# Shaping a minibinder for pyridoxal phosphate homeostasis protein

The target is pyridoxal phosphate homeostasis protein from Buchnera aphidicola subsp. Schizaphis graminum. Its site consists mostly of helices and loops, where nonpolar side chains lie among charged and polar ones.

Target sequence: MNNININIKIIKKKIQYFLKKNNYPLKKIKIIAVSKNQGIDKIKLAISSGIHEFGENYVQEGIDKIQKLKKYQNIIWHFIGKVQSNKTKIIAENFDWCQTIDREKIAILLNKYREKKSFPMNVLMQINISNEVTKNGICIKNYKKLAKTISLMPNLNFRGIMMMPEVEKKMIKQNDNYKNGNFIFNELKKEYQSIDTLSLGTSFDIENALLFHSNMIRIGRFIFKNQVR

Our starting binder has 72 residues and three helices: STMEKFVAVLNGEYTDPEEIRALAKLEATAREFADLIYEMRKTGDGPRYRKASRETRAKLNRLRRELKRLAA

Predicted complex (target, then binder):
């Protein structure tokens, strides 16, 4: 039995049920399959089940998969890990998206190394919504400056923002973070015509993410898990 | 560092008139590029706008490199 096919159908049904239940208009919600630590065979099963976009957290693992799956012409690869300065060239040359720009230096380096490619790299700015210094992402006080820098980088296509869910805490605190994330997203849409993507939500908070108008969901273990009770 | 100086200039933290003029040119060209990309997406007419958008992208990259050299 193909557990990956079943798991993908469950996710799609959950999204469609939420949209109908809440009288949201029909819209496309992108599902990004987080494929870190998954083998090529499982990725092929996800492709055959209708997934076309994959997220990789580690540069070398991601590059290996991109190379091995090169014959699949319609795969879109997202880098969703922390970008190290010395890895910007290989990321810019191999990935279609980077969701994790968190400082101006990274934007400038990715732009530099993307110049020879026919298409700009699609990018998201990662927001540190909790403002904790130990968390990844640009702090809320500085997001406008980083957004301006990204907007001046012609080899980058500034598509919006990404946020990681908090593994904490009270539901109210998490709802406040998502509300603030949606506010930042809407402020950026007023300034930049390219903004159309809010990458927010995993399998554990999919309904809250949709409630706060996410249109890109990142799902890992739920898609790739074995069907074992 | 040179990267830190360049970032500062991009954010308007500069004192040199030459840098001010170069940044203004970069910003104006970036708005032109954004307008071209918006029209391409709105109309679905990629071929019509492709040459202009390619030329504007090339100009932006030259202006960005020049500003970085000035900030160094």
């Amino acid at each position: 039995m193909n557990n990956i096919n079943i798991n993908i159908k469950i996710i799609k049904k959950k999204i469609q049920y939420f949209l109908k239940k809440n009288n949201y208009p029909l819209k496309k919600i992108k599902i990004i399959a987080v494929s870190k630590n998954q083998g090529i065979d499982k990725i092929k099963l996800a492709i055959s089940s209708g997934i076309h976009e994959f997220g990789e957290n580690y540069v070398q693992e991601g590059i290996d998969k991109i190379q091995k799956l090169k014959k699949y012409q319609n795969i879109i690869w997202h880098f969703i890990g922390k970008v190290q300065s010395n890895k910007t060239k290989i990321i810019a040359e191999n990935f279609d998206w980077c969701q994790t720009i968190d400082r101006e230096k990274i934007a400038i380096l990715l732009n530099k190394y993307r110049e020879k490619k026919s298409f700009p790299m699609n990018v998201l700015m990662q927001i540190n919504i909790s403002n904790e210094v130990t968390k990844n992402g640009i702090c809320i006080k500085n997001y406008k400056k980083l957004a301006k820098t990204i907007s001046l980088m012609p080899n980058l296509n500034f598509r919006g923002i990404m946020m990681m869910p908090e593994v904490e805490k009270k539901m109210i605190k998490q709802n406040d973070n998502y509300k603030n994330g949606n506010f930042i997203f809407n402020e950026l849409k007023k300034e930049y015509q390219s903004i159309d993507t809010l990458s927010l939500g995993t399998s554990f908070d999919i309904e809250n993410a949709l409630l706060f108008h996410s249109n890109m969901i990142r799902i890992g273990r739920f898609i790739f898990k074995n069907q074992v009770r | 560092s040179t990267m830190e100086k360049f970032v500062a200039v991009l954010n308007g933290e500069y004192t040199d008139p030459e840098e001010i003029r170069a940044l203004a040119k970069l910003e104006a060209t970036a708005r032109e590029f954004a307008d071209l990309i918006y029209e391409m997406r709105k109309t679905g007419d990629g071929p019509r706008y492709r040459k202009a958008s390619r030329e504007t992208r090339a100009k932006l990259n030259r202006l960005r490199r020049e500003l970085k050299r000035l900030a160094a």

Nothing here is measured in an assay; all structures and effects on binding are computed. Each mutant is made from the best design so far, the incumbent, and compared with it.

## Mutant 1: L26F and F33Y

Problem: Can you assess whether L26F and F33Y, both in binder helix 2, make a better or a worse predicted binder?

Solution: A far worse one. In the incumbent, L26 rests on target L152 and F33 grazes target P154. With both enlarged, the binder has no reliable placement. Crowding is possible, but we cannot blame either mutation alone.

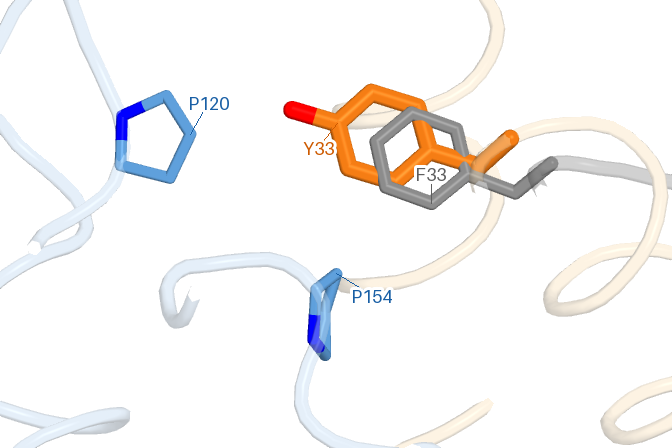
F33Y near target P120 and P154, with the old side chain gray, the new one orange and target residues blue. The close-ups each come from a single predicted structure, whose polar contacts are dashed; the discussion ignores those that don't recur across predictions.

## Mutant 2: N11M

Problem: Is N11M, in binder helix 1, worth pursuing for binding?

Solution: Not in this design, where it is predicted to bind far worse. N11 lies against target K145. Trading its polar amide for a longer, nonpolar chain leaves the complex uncertain, so no new contacts explain the loss.

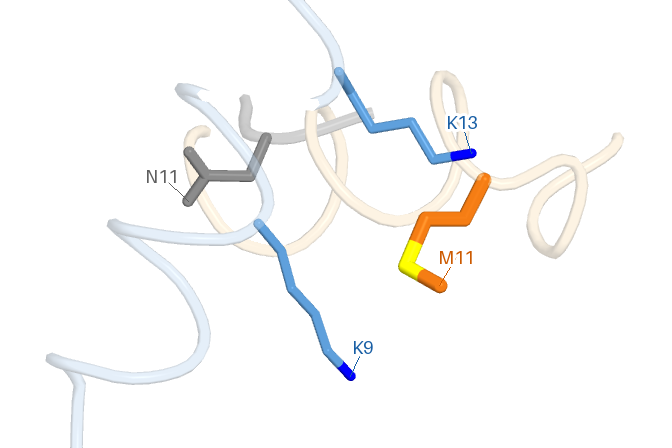
N11M with target K9 and K13, the old binder overlaid on the new pose.

## Mutant 3: F33P

Problem: For F33P, in binder helix 2, which way does predicted binding move, if at all?

Solution: Sharply downward. F33 only brushes target P154, yet the mutant finds no dependable position. Proline lacks a backbone amide hydrogen, so it probably disrupts the helix.

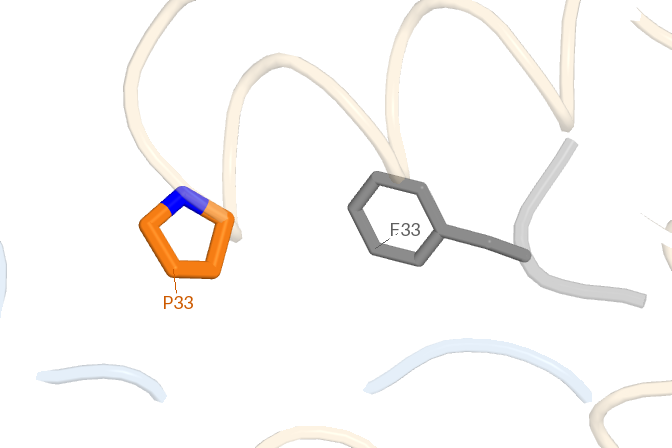
A close view of F33P.

## Mutant 4: M3Y and N11M

Problem: What do M3Y and N11M, both in binder helix 1, do to predicted affinity?

Solution: They lower it greatly. M3 nestles against target K105, I108 and L109, and N11 against K145, but the mutant's contacts are uncertain. N11M is already damaging alone here, so we learn little about the tyrosine.

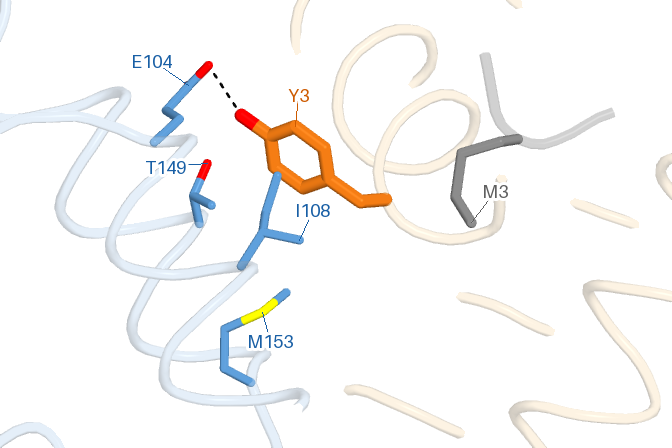
M3Y with target E104, I108, T149 and M153, the old binder overlaid on the new pose.

## Mutant 5: Y38M

Problem: Would you expect Y38M, in binder helix 2, to make a better or a worse binder?

Solution: Neither; predicted binding stays comparable, and we keep Y38. Both side chains lean on target Q193, suggesting that this contact needs no aromatic ring. Binder R41 gains a hydrogen bond to target N157 and contact with R159, without net benefit.

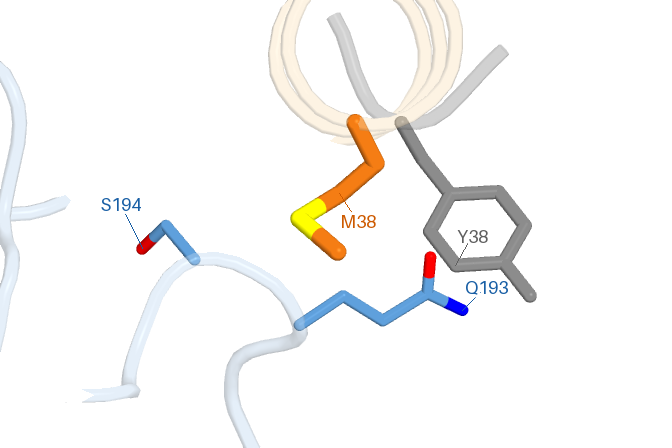
Y38M beside target Q193 and S194.

## Mutant 6: E27M and L60M

Problem: Is E27M in binder helix 2, paired with L60M in helix 3, worth pursuing?

Solution: No, it is predicted to bind far worse. E27 forms a salt bridge with target K148, and L60 touches target P154. The mutant has no convincing placement. Losing the charge pair is a plausible cause, though L60M may contribute.

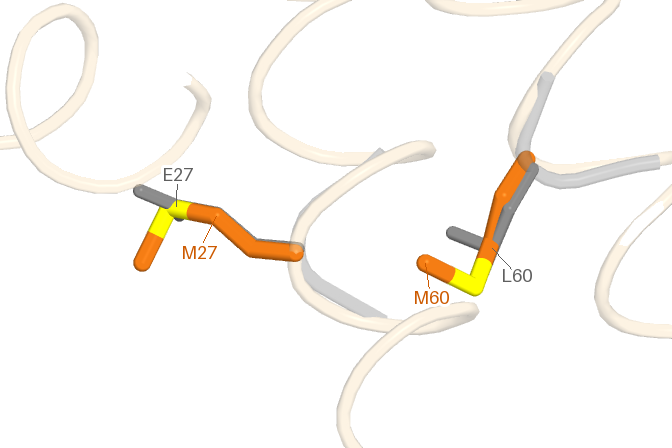
A close view of E27M and L60M.

## Mutant 7: F6V

Problem: For F6V, in binder helix 1, what is the direction of any change in modelled binding?

Solution: Downward. F6 sits against target I108, whereas the valine mutant cannot be placed with confidence. Valine is shorter and less suited to helices, so it may both fall short of the isoleucine and loosen the helix.

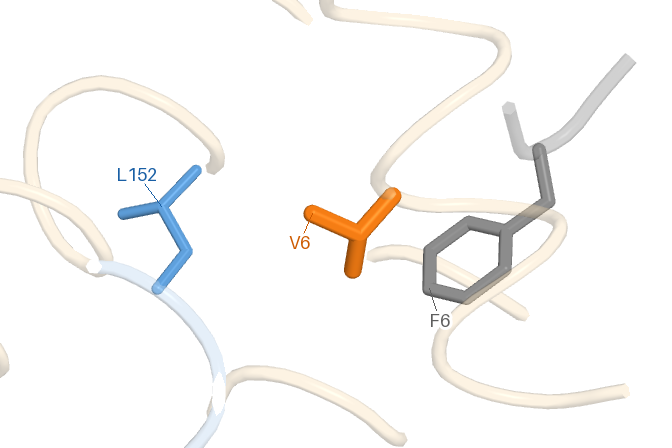
F6V with target L152, the old binder overlaid on the new pose.

## Mutant 8: R64Q

Problem: What does R64Q, in binder helix 3, do to predicted affinity?

Solution: It raises it, and this mutant becomes the incumbent. Glutamine keeps arginine's contact with target M153 and adds a hydrogen bond to N111, which a shorter, neutral amide seems well placed to meet. Binder R57 also gains a hydrogen bond to the backbone of target R114, while binder E13 loses its salt bridge with target K145.

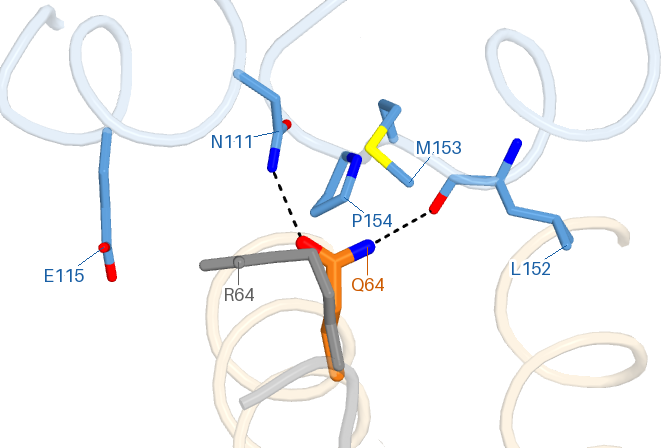
R64Q among target N111, E115, L152, M153 and P154.

## Mutant 9: A52P

Problem: Can you judge whether A52P, in binder helix 3, gives a better or a worse predicted binder?

Solution: A far worse one. A52 has no lasting contact with the target, yet proline leaves the docking uncertain. It probably distorts the helix that presents binder R57, N61 and Q64.

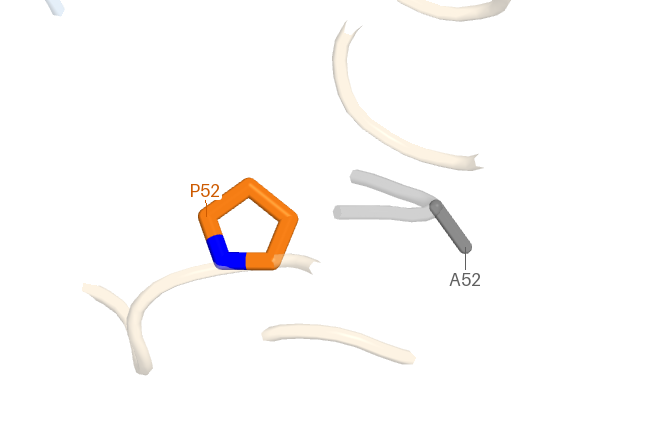
A close view of A52P.

## Mutant 10: R65H

Problem: Is R65H, in binder helix 3, worth taking further?

Solution: No, it is predicted to bind worse. R65 makes a salt bridge with target E115, which the shorter, mostly uncharged histidine hardly reaches. That loss seems to outweigh a new contact between binder E27 and target L152.

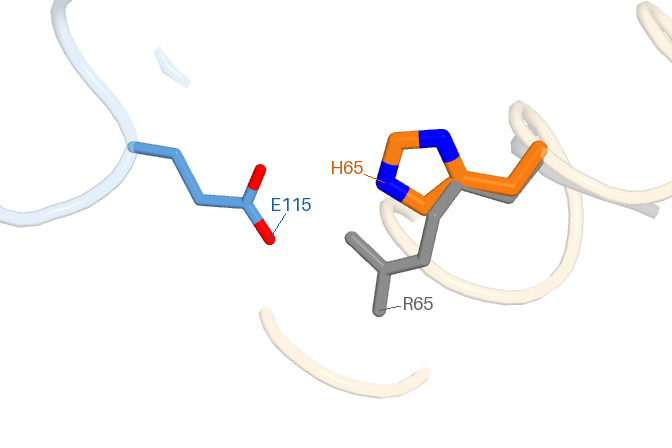
R65H beside target E115.

## Mutant 11: M3Y and N11M

Problem: With Q64 now in the binder, which way do M3Y and N11M move predicted binding?

Solution: Downward. Y3 touches target K105, I108 and L109, as M3 does, and M11 reaches K148 as well as K145. Binder L10 gains contact with target L152, but binder F33 loses target P154. These contacts do not clearly explain the decline.

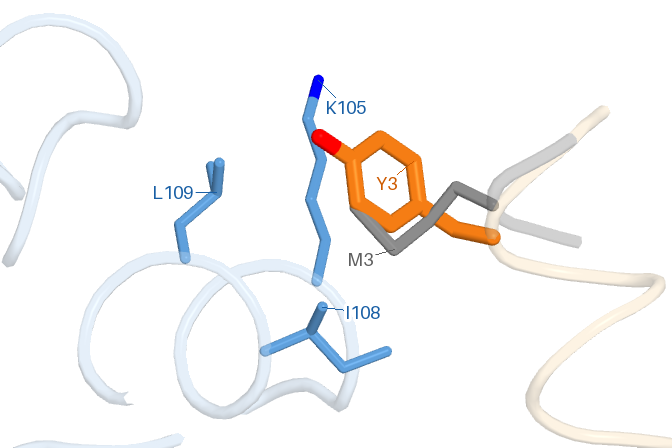
M3Y with target K105, I108 and L109.

## Mutant 12: R41W

Problem: What does R41W, in binder helix 2, do to computed affinity?

Solution: It lowers it greatly. R41 forms a salt bridge with target D196 while lying against the like-charged R159. Tryptophan removes that repulsion, but yields no trustworthy complex. The lost bridge or the ring's bulk likely costs more.

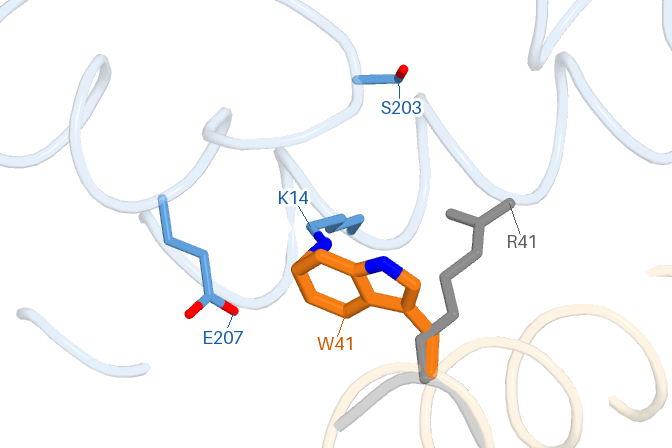
R41W with target K14, S203 and E207, the old binder overlaid on the new pose.

## Mutant 13: L60A

Problem: Does L60A, in binder helix 3, turn the incumbent into a better or a worse predicted binder?

Solution: A better one, so L60A joins R64Q. Alanine still touches target P154. Binder L10 and L26 gain contact with target L152, and binder E13 recovers its bridge to K145, while binder M3 and F33 lose target L109 and P154, respectively. The smaller side chain may let the helices settle more comfortably.

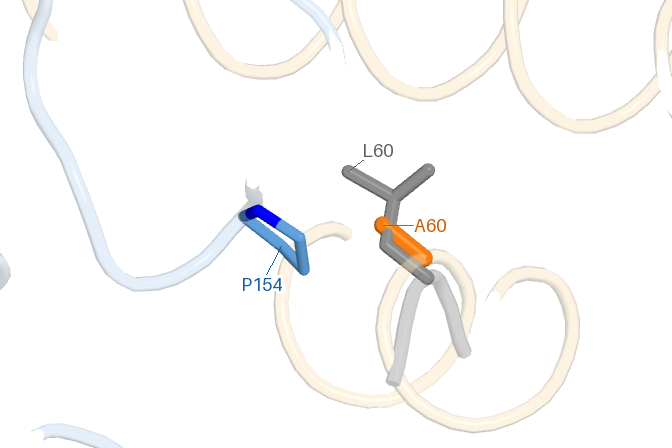
L60A beside target P154.

## Mutant 14: N11M and L26F

Problem: Is N11M in binder helix 1, paired with L26F in helix 2, worth pursuing?

Solution: Yes, it is predicted to bind better, and we keep both. M11 extends asparagine's contact with target K145 to K148, plausibly along the lysines' nonpolar stems. F26 spans target L152 and P154, where leucine reaches only L152.

Binder L10 gains a backbone hydrogen bond to target K148, and binder F33 regains P154. Binder E13 loses its bridge, while E27 and R57 stop packing against target K148 and P120, respectively. Neither mutation earns sole credit. Both appear in earlier losing mutants, so the surrounding sequence seems to matter.

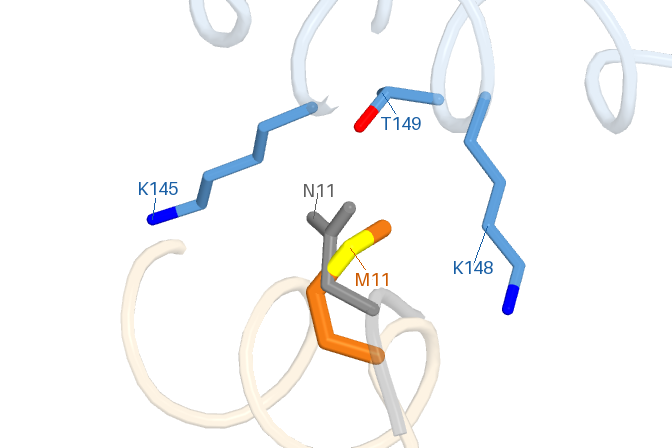
N11M with target K145, K148 and T149.

## Mutant 15: Q64R

Problem: For Q64R, which restores the original residue in binder helix 3, what is the direction of any predicted change?

Solution: Steeply downward. Glutamine's hydrogen bond to target N111 goes, and the binder no longer docks convincingly. Together with mutant 8, this suggests that the site prefers the compact amide to a long, charged chain.

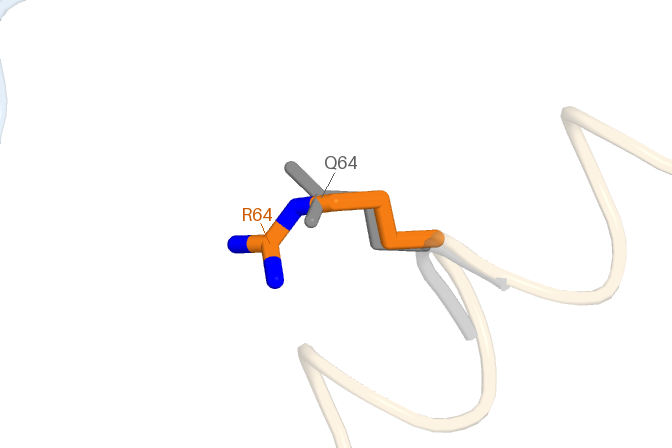
A close view of Q64R.

## Mutant 16: Y14S

Problem: What does Y14S, in the loop after binder helix 1, do to predicted affinity?

Solution: It raises it slightly, and we keep it. Neither residue touches the target consistently. Binder R57 regains contact with target P120, but no direct contact explains the small gain.

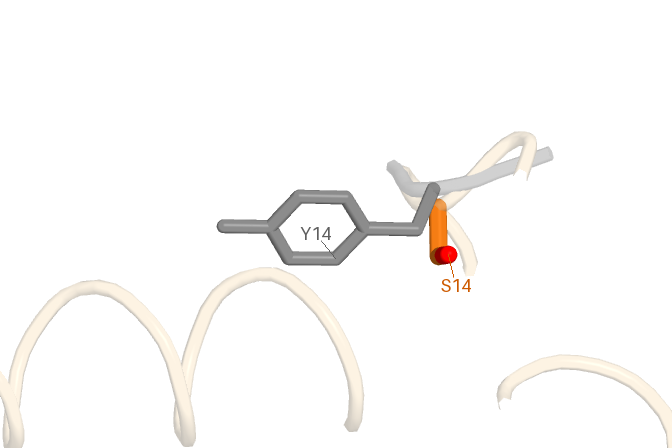
A close view of Y14S.

## What this target wants

The best design carries N11M, Y14S, L26F, L60A and R64Q, and is predicted to bind far better than the start.

Final sequence: STMEKFVAVLMGESTDPEEIRALAKFEATAREFADLIYEMRKTGDGPRYRKASRETRAKANRLQRELKRLAA

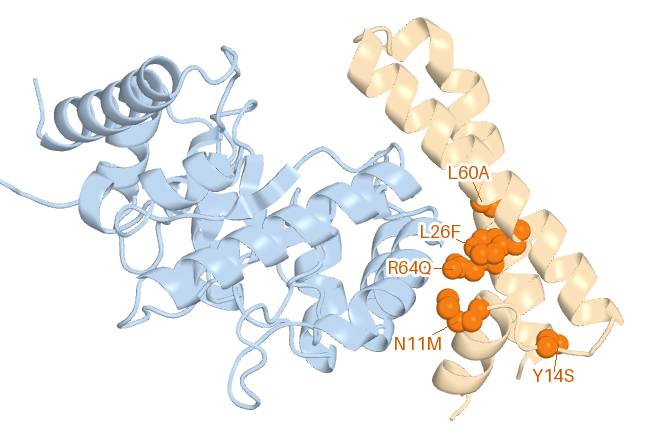
The whole final complex, with the target pale blue, the binder pale orange and side chains that differ from the start as orange spheres.

The predictions favor nonpolar side chains along binder helix 1: M3 and F6 on target I108, V7 against E104 and, in the final setting, M11 along K145 and K148. Around target L152 and P154, they favor the binder's aromatic F26 and F33 alongside small A30 and A60.

They also favor matched polar partners. Binder Q64 offers an amide to target N111, binder R57 hydrogen bonds to the target backbone around R114 to S118, and both R57 and N61 engage target N155. Binder E27, R41 and R65 supply opposite charges to target K148, D196 and E115, respectively. Binder position 38 accepts tyrosine or methionine against target Q193.

The predictions disfavor prolines within the helices, shrinking F6 to valine, arginine at 64, and giving up the salt bridges at 41, 65 and possibly 27. Finally, N11M and L26F suggest that a mutation from a losing design deserves another look once the rest of the binder changes.